The target is the small ribosomal subunit protein bS6 from the Patescibacteria group. Its site is a face of beta sheet, together with an edge strand, nearby loops and part of a helix.

Target sequence: MNRNYELVVILDPELKAEEQEKLLSKIKKQIAEAEGAIAEAKELGKKELAYPIRKKKAGIFYVFNFSLTSEKAASLEQKLRMEEQVLRFLLVVKETPLDKKEGDKGGK

The binder is an 87-residue miniprotein that lays its first helix across this sheet and pairs its second strand with the target's edge strand.

Starting binder sequence: GFYKIRTRTRASPEDAERARLDMLILIVEYANEGGAPNRAKLKREGEIQRFEFLIAEELLEDRVEIVREHAAERDFMELLSVEPEPQ

Computed backbone of the complex, before any changes:
């Protein structure tokens, strides 16, 4: 069953444009391969951090929106943990109010 | 252990995306520290956005203070609760 996710990443602020594009393409490809849908990336820009992360005082922020099963989202999480140029990430599940999902799970 | 943080943001339809992104930027910087899961939840109900995320116990005092300061600076944001995560 698919869930709606929003992925926020903080990239190393010292990445050159080519390196940044390569990393973004890699992340998009991983998302697309997991569900076959093309994820959109929204650039929020370079921002100062409230405190240093791995001695970096700024980061480049991106947001991706996509749908995945929980198993594939967990796999994506593990891949992101391996990316040294990703300083931090947060995977947000967007929950809907009570709806037909509860009935679907119980229907047998 | 971890503590569950719940916040509420009220935003008009015009401001909803900006308000949501502002919260995501806040959460991503610190919610992943100390072994905390890289996860959060967002539940939307009309103009209300409810966020739920985890903070590691050893970072709680510092990180909750940051959330309180953000809420104090913003009419539209409220820190609702800080509770130990059930096991």
């Amino acid at each position: 069953m698919n869930r709606n996710y929003e992925l926020v990443v903080i990239l190393d602020p010292e990445l050159k444009a080519e390196e940044q594009e390569k990393l973004l393409s890699k992340i998009k490809k991983q998302i697309a391969e997991a569900e076959g849908a093309i994820a959109e990336a929204k650039e929020l820009g370079k921002k100062e951090l409230a405190y240093p992360i791995r001695k970096k005082k700024a980061g480049i922020f991106y947001v991706f929106n996509f749908s995945l099963t929980s198993e594939k989202a967990a796999s994506l999480e593990q891949k992101l943990r391996m990316e040294e140029q990703v300083l931090r990430f947060l995977l947000v599940v967007k929950e809907t109010p009570l709806d037909k999902k509860e009935g679907d799970k119980g229907g047998k | 252990g971890f503590y569950k943080i719940r916040t509420r943001t009220r935003a008009s339809p015009e401001d909803a995306e900006r308000a949501r992104l502002d919260m995501l930027i806040l959460i991503v910087e610190y919610a992943n520290e100390g072994g905390a899961p890289n996860r959060a939840k967002l539940k939307r109900e009309g103009e209300i956005q409810r966020f739920e995320f985890l903070i590691a116990e050893e970072l709680l005092e510092d990180r909750v203070e940051i959330v309180r300061e953000h809420a104090a600076e913003r009419d539209f944001m409220e820190l609702l609760s800080v509770e130990p995560e059930p096991q």

Nothing here was measured in an experiment: structures and binding effects alike are computational predictions. Each step modifies the working design, the best so far, and is compared with it.

The first step makes E29→R in the binder's first helix and L42→A in its second strand. Predicted affinity is lower, so neither is kept. E29 lies against target L49 and hydrogen-bonds with target A50, Y51 and R88, whereas arginine only rests on Y51. Alanine preserves the backbone bonds at position 42, which suggests, without isolating it, that position 29 bears the cost.

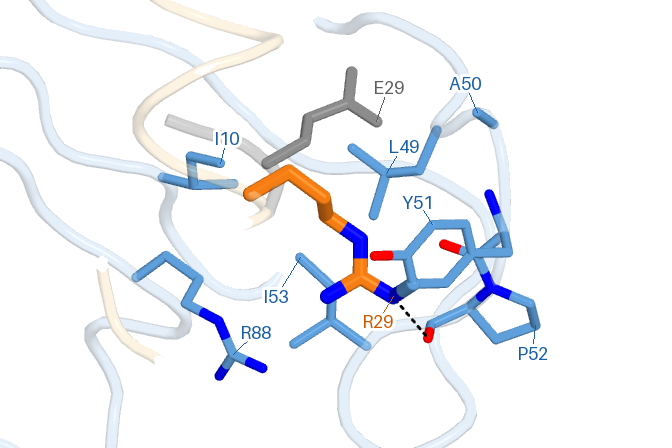
E29→R near target L49, A50, Y51 and R88, with the old side chain gray, the new one orange and target residues blue. These views use one predicted model apiece and draw its polar contacts as dashes; a bond that most other predictions lack is treated as absent in the text.

Next, L42→R alone is predicted to destabilize the complex greatly and is dropped. Binder L42 pairs through its backbone with target V93 and E95. The variant cannot be placed reliably on the target, so its contacts offer no explanation; perhaps a long, charged side chain unsettles the strand pairing.

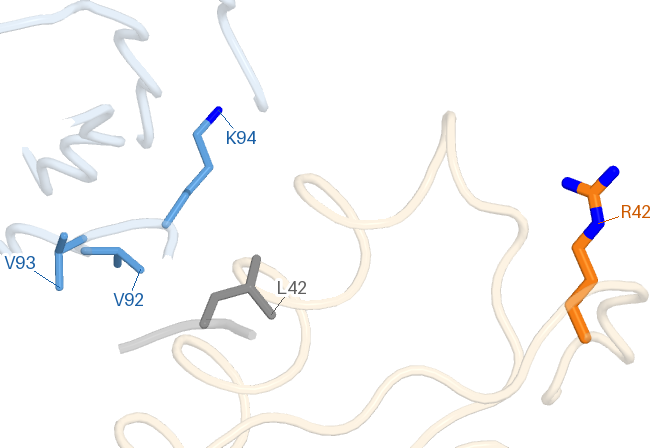
L42→R beside target V92, V93 and K94, with the variant laid onto the earlier design's pose.

E17→S in the first helix comes with A40→V in the second strand. Predicted affinity is far lower, and both are discarded. Binder E17 forms a salt bridge with target K42, while binder A40 sits against target L90 within the strand pairing. No dependable arrangement emerges for the variant. Losing the bridge or crowding the strand could each be responsible.

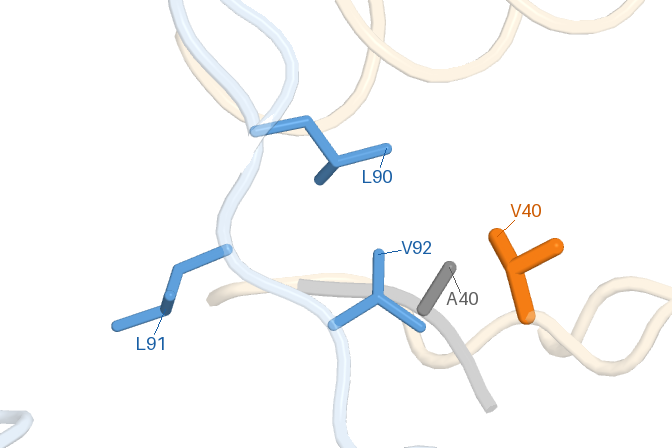
A40→V beside target L90, L91 and V92.

Together, L26→I in the first helix and K41→D in the second strand are predicted to diminish binding sharply and are not kept. Position 26 makes no lasting target contact in either form. K41 lies along target V93 and forms a salt bridge with target E95; aspartate only grazes V93, and binder R39 loses its contact with target L91. The short side chain may support this edge poorly.

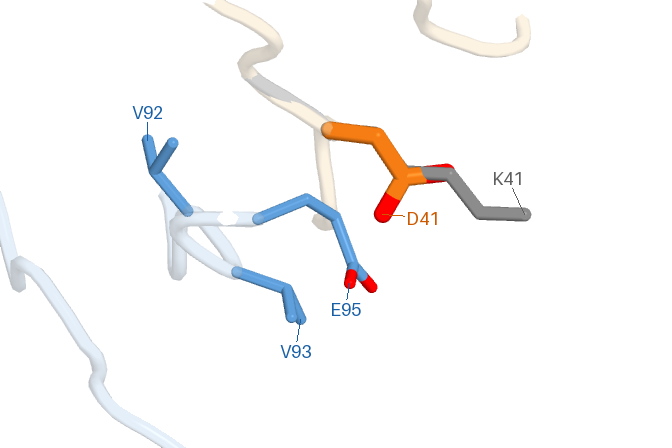
K41→D near target V92, V93 and E95.

The second-strand substitutions K41→G and K43→V give much lower predicted affinity, leaving the starting sequence as the working design. Glycine removes the side chain that meets target V93 and E95, and it generally favors strands poorly. Binder K43 only brushes E95. Position 41 is thus the likelier cause, though the variant has no trustworthy bound structure to check.

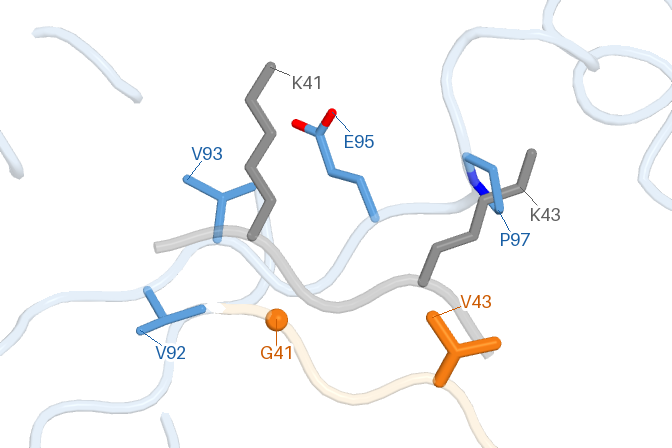
K41→G and K43→V near target V92, V93, E95 and P97.

I25→M and E29→Q, both in the first helix, are predicted to stabilize the complex and enter the working design. Methionine touches the same target residues as isoleucine: L44, K47 and F61. Glutamine keeps glutamate's hydrogen bonds and extends its packing from target L49 to Y51 and I53, while binder N38 gains a hydrogen bond to target R81. A neutral amide may settle into the largely nonpolar loop more easily than a charge, but the two substitutions cannot be credited separately.

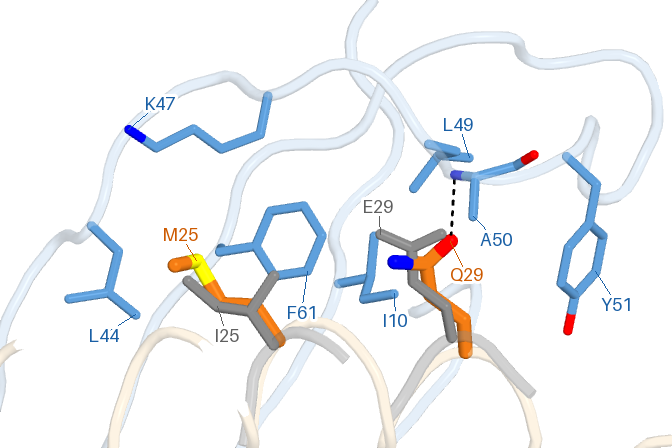
E29→Q and I25→M among target L44, K47, L49, A50, Y51 and F61.

The next step makes R20→K and V28→A in the same helix. Predicted affinity is higher, and both are carried forward. Lysine maintains the salt bridge to target E6. Alanine still meets target V8, I10 and L90, but gives up F61, R88 and F89, and binder L21 and L24 also lose some packing. These losses do not explain the gain; possibly a smaller residue lets the helix sit with less strain.

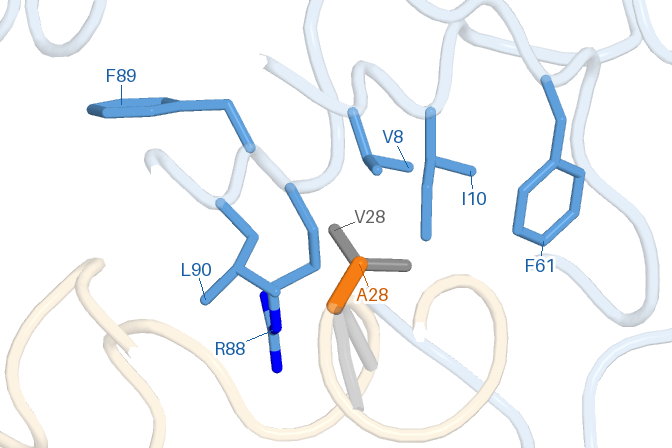
V28→A among target V8, I10, F61, R88, F89 and L90.

Pairing K4→R in the first strand with E33→P in the loop after the first helix is predicted to diminish binding, so the pair is set aside. Position 4 has no persistent target contact. E33 packs against and hydrogen-bonds to target Y51, whereas proline merely skims target R88. Losing the hold on the tyrosine plausibly outweighs the contacts gained along the binder's second strand.

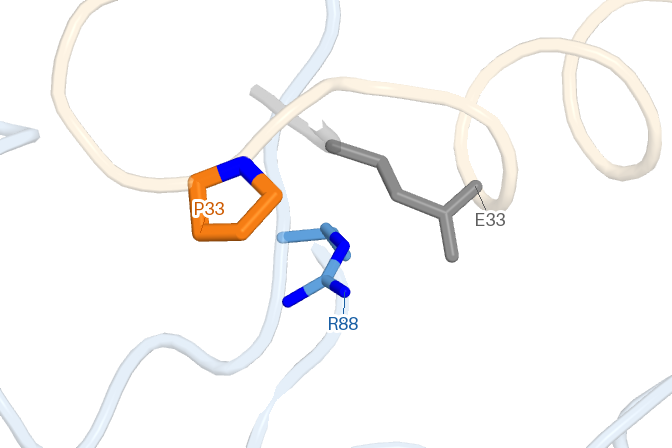
E33→P near target R88, with the old binder laid onto the new pose.

A31→L in that loop and R63→A in the second helix are predicted to destabilize the complex severely, and neither stays. The backbone hydrogen bond from A31 to target R88 disappears, with leucine hardly reaching target L90. Target Y51 loses its packing with binder R63 and I66, and binder Q29 leaves target I53. Either substitution could be loosening this end of the interface.

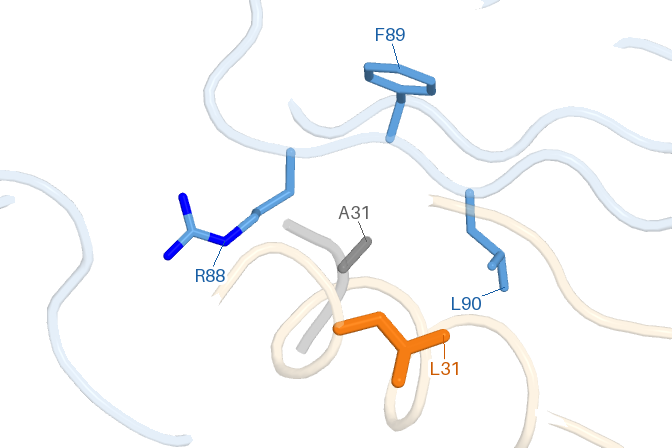
A31→L beside target R88, F89 and L90.

With R39→K and R44→M in the second strand, predicted affinity is lower, and the working design stands. R39 forms a salt bridge with target E77 and leans on target L91; lysine keeps the charge but scarcely touches either. Binder position 44 is peripheral before and after. Lysine's shorter reach may matter, although the methionine could also contribute.

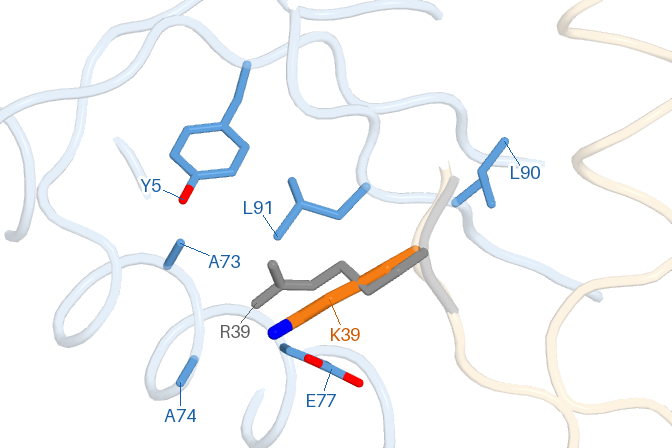
R39→K near target E77, L90 and L91.

L21→H in the first helix and K41→E in the second strand leave predicted affinity about the same and are not adopted. Histidine turns marginal contacts into a hydrogen bond with target E6 and packing on target L44 and V63. Glutamate gains packing on target V93 but brings its negative charge near target E95. Gains and repulsion may cancel. An acid at position 41 is evidently tolerable in this setting, so charge alone is an unsafe explanation for the earlier aspartate result.

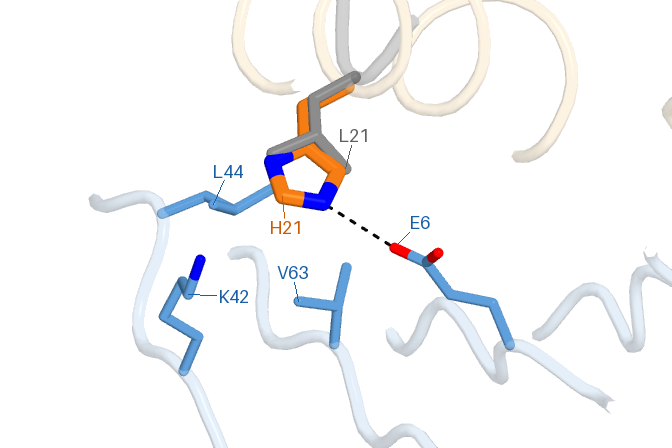
L21→H among target E6, K42, L44 and V63.

N38→F, in the loop before the second strand, is predicted to diminish binding greatly and is rejected. Phenylalanine retains the packing on target F89 and the backbone pairing with target L91, and adds contact with target R81. The contacts do not account for the result, though a bulky ring may be ill suited to this partly polar rim.

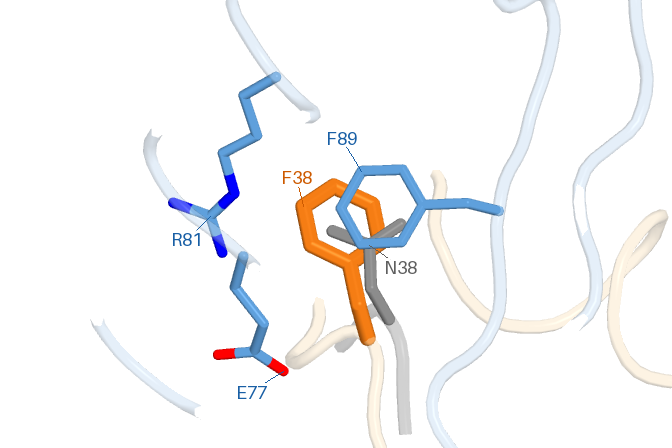
N38→F beside target E77, R81 and F89.

Combining L21→I with R39→I leaves predicted binding essentially unchanged, and the working design is retained. Binder I21 rests more fully on target L44, while I39 gives up the salt bridge to target E77 and keeps only glancing contacts. That bridge therefore seems dispensable here, perhaps because new packing and backbone pairing elsewhere compensate.

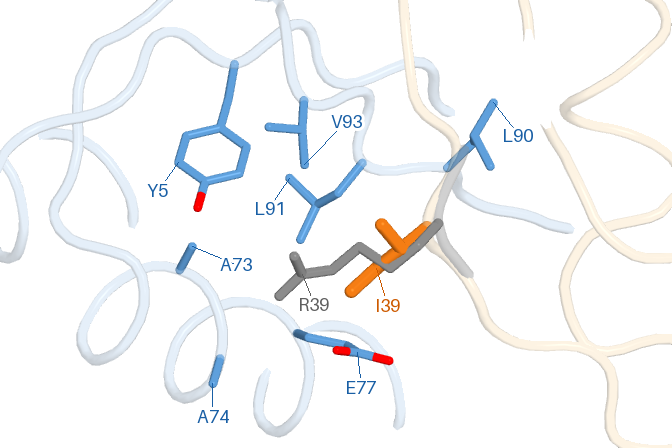
R39→I near target E77, L90, L91 and V93.

After A28→E in the first helix, predicted affinity is far lower, so alanine stays. Glutamate forms a salt bridge with target R88 but abandons the hydrophobic patch of V8, I10 and L90. Binder M25 and Q29 lose contacts too. The likely lesson is that a new ion pair cannot repay the cost of putting a larger, charged group where the helix meets a nonpolar surface.

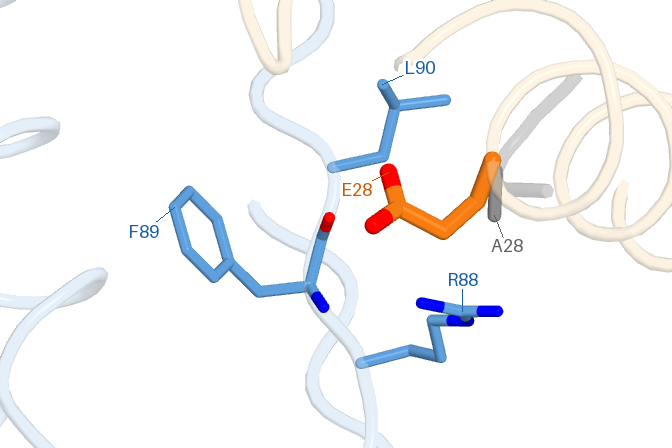
A28→E near target R88, F89 and L90, with the old binder laid onto the new pose.

Y30→D, at the end of the first helix, is predicted to destabilize the complex strongly and is discarded. The binder's tyrosine lies against target Y51. Aspartate offers a hydrogen bond instead, and binder E33 loses both its bond and its packing with Y51. This suggests that a polar contact cannot replace the broad surface of a ring here.

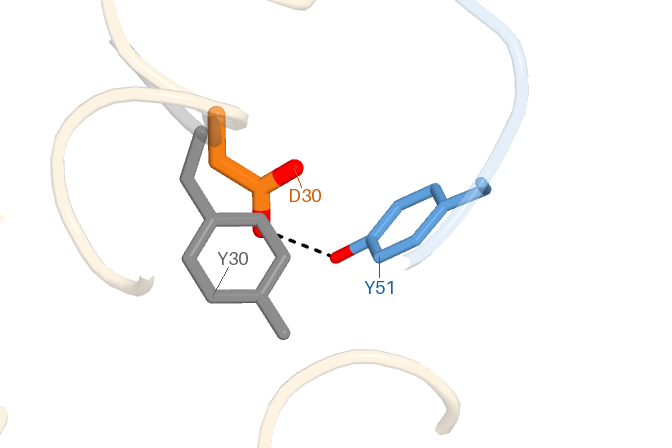
Y30→D beside target Y51.

I27→V in the first helix and E52→R in the third strand yield much lower predicted affinity and are left behind. Valine still touches target L90, and binder position 52 has no stable contact either way. Yet the binder shifts, separating its Q29 from target I53 and its E33 from target Y51. The shift may explain the loss, but which substitution drives it is unclear.

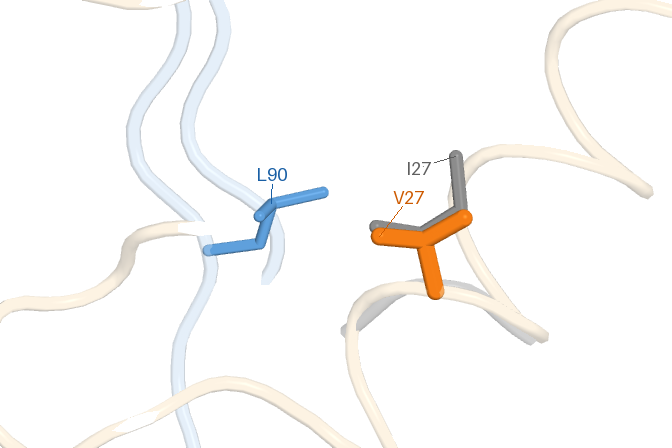
I27→V beside target L90.

K20→N in the first helix is predicted to diminish binding, and lysine is kept. The salt bridge to target E6 gives way to a faint contact. Since arginine and lysine both make this bridge, a long, positive side chain appears to suit the position.

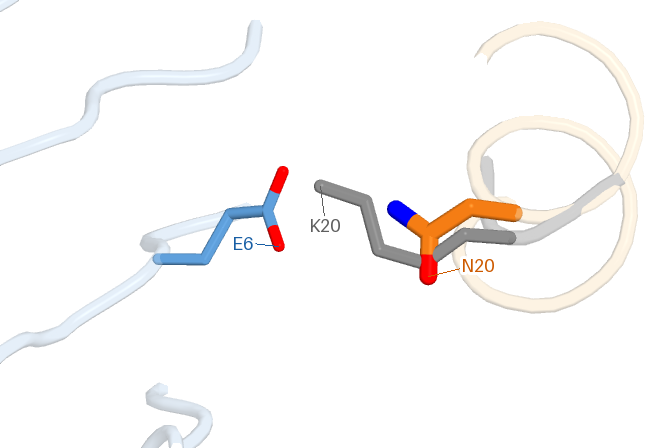
K20→N near target E6.

Y30→F is predicted to boost binding and joins the working design. Phenylalanine keeps the ring against target Y51 and lacks only the hydroxyl. Elsewhere, binder L21 and L24 gain packing on target L44 and V92, respectively, and binder A40 gains a backbone bond to target V93. Read alongside the aspartate variant, this suggests that the ring is the useful part, though the contacts do not show why removing the hydroxyl helps.

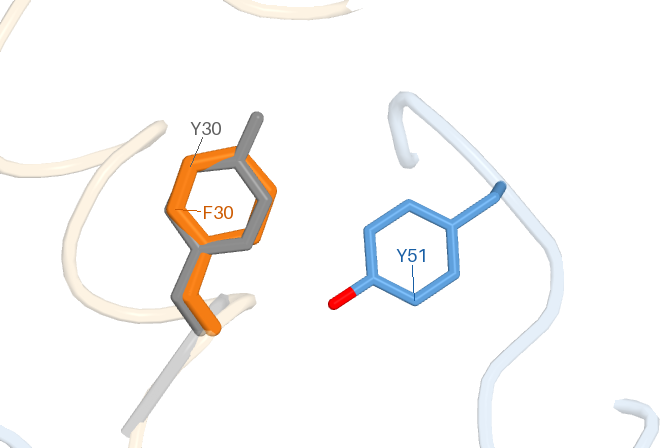
Y30→F beside target Y51.

The best design overall carries R20→K, I25→M, V28→A, E29→Q and Y30→F. Its predicted affinity is far higher than that of the start, and its interface is modelled with confidence.

Final binder sequence: GFYKIRTRTRASPEDAERAKLDMLMLIAQFANEGGAPNRAKLKREGEIQRFEFLIAEELLEDRVEIVREHAAERDFMELLSVEPEPQ

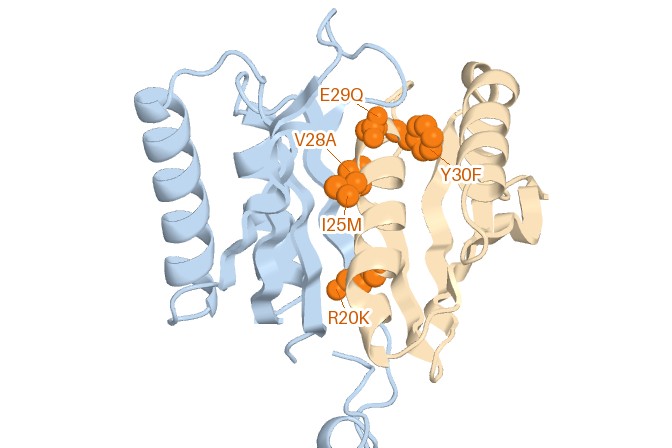
The whole final complex, with the target pale blue, the binder pale orange and side chains that differ from the start as orange spheres.

Against this target, the predictions favor a helix with a nonpolar face, formed by binder L21, L24, M25, I27 and A28, covering the sheet around target V8, I10, L44, F61 and L90. Position 28 does best small and uncharged, and a long, positive residue at position 20 complements target E6.

They also favor enclosing target Y51 with a neutral amide at binder position 29, a nonpolar aromatic ring at 30 and a hydrogen-bonding glutamate at 33, supported by binder R63 and I66. Along the target's edge strand, binder N38, A40 and L42 supply backbone pairing with target L91, V93 and E95, while binder positions 39 and 41 accept some replacements when position 21 changes too.

The substitutions to avoid, by these predictions, are an acid at binder position 28 or 30, a bulky ring at 38, arginine at 42 and a short, neutral residue at 20. Evidence from paired substitutions also counsels against arginine at 29, enlarging A31 or A40, proline at 33, and glycine or aspartate at 41.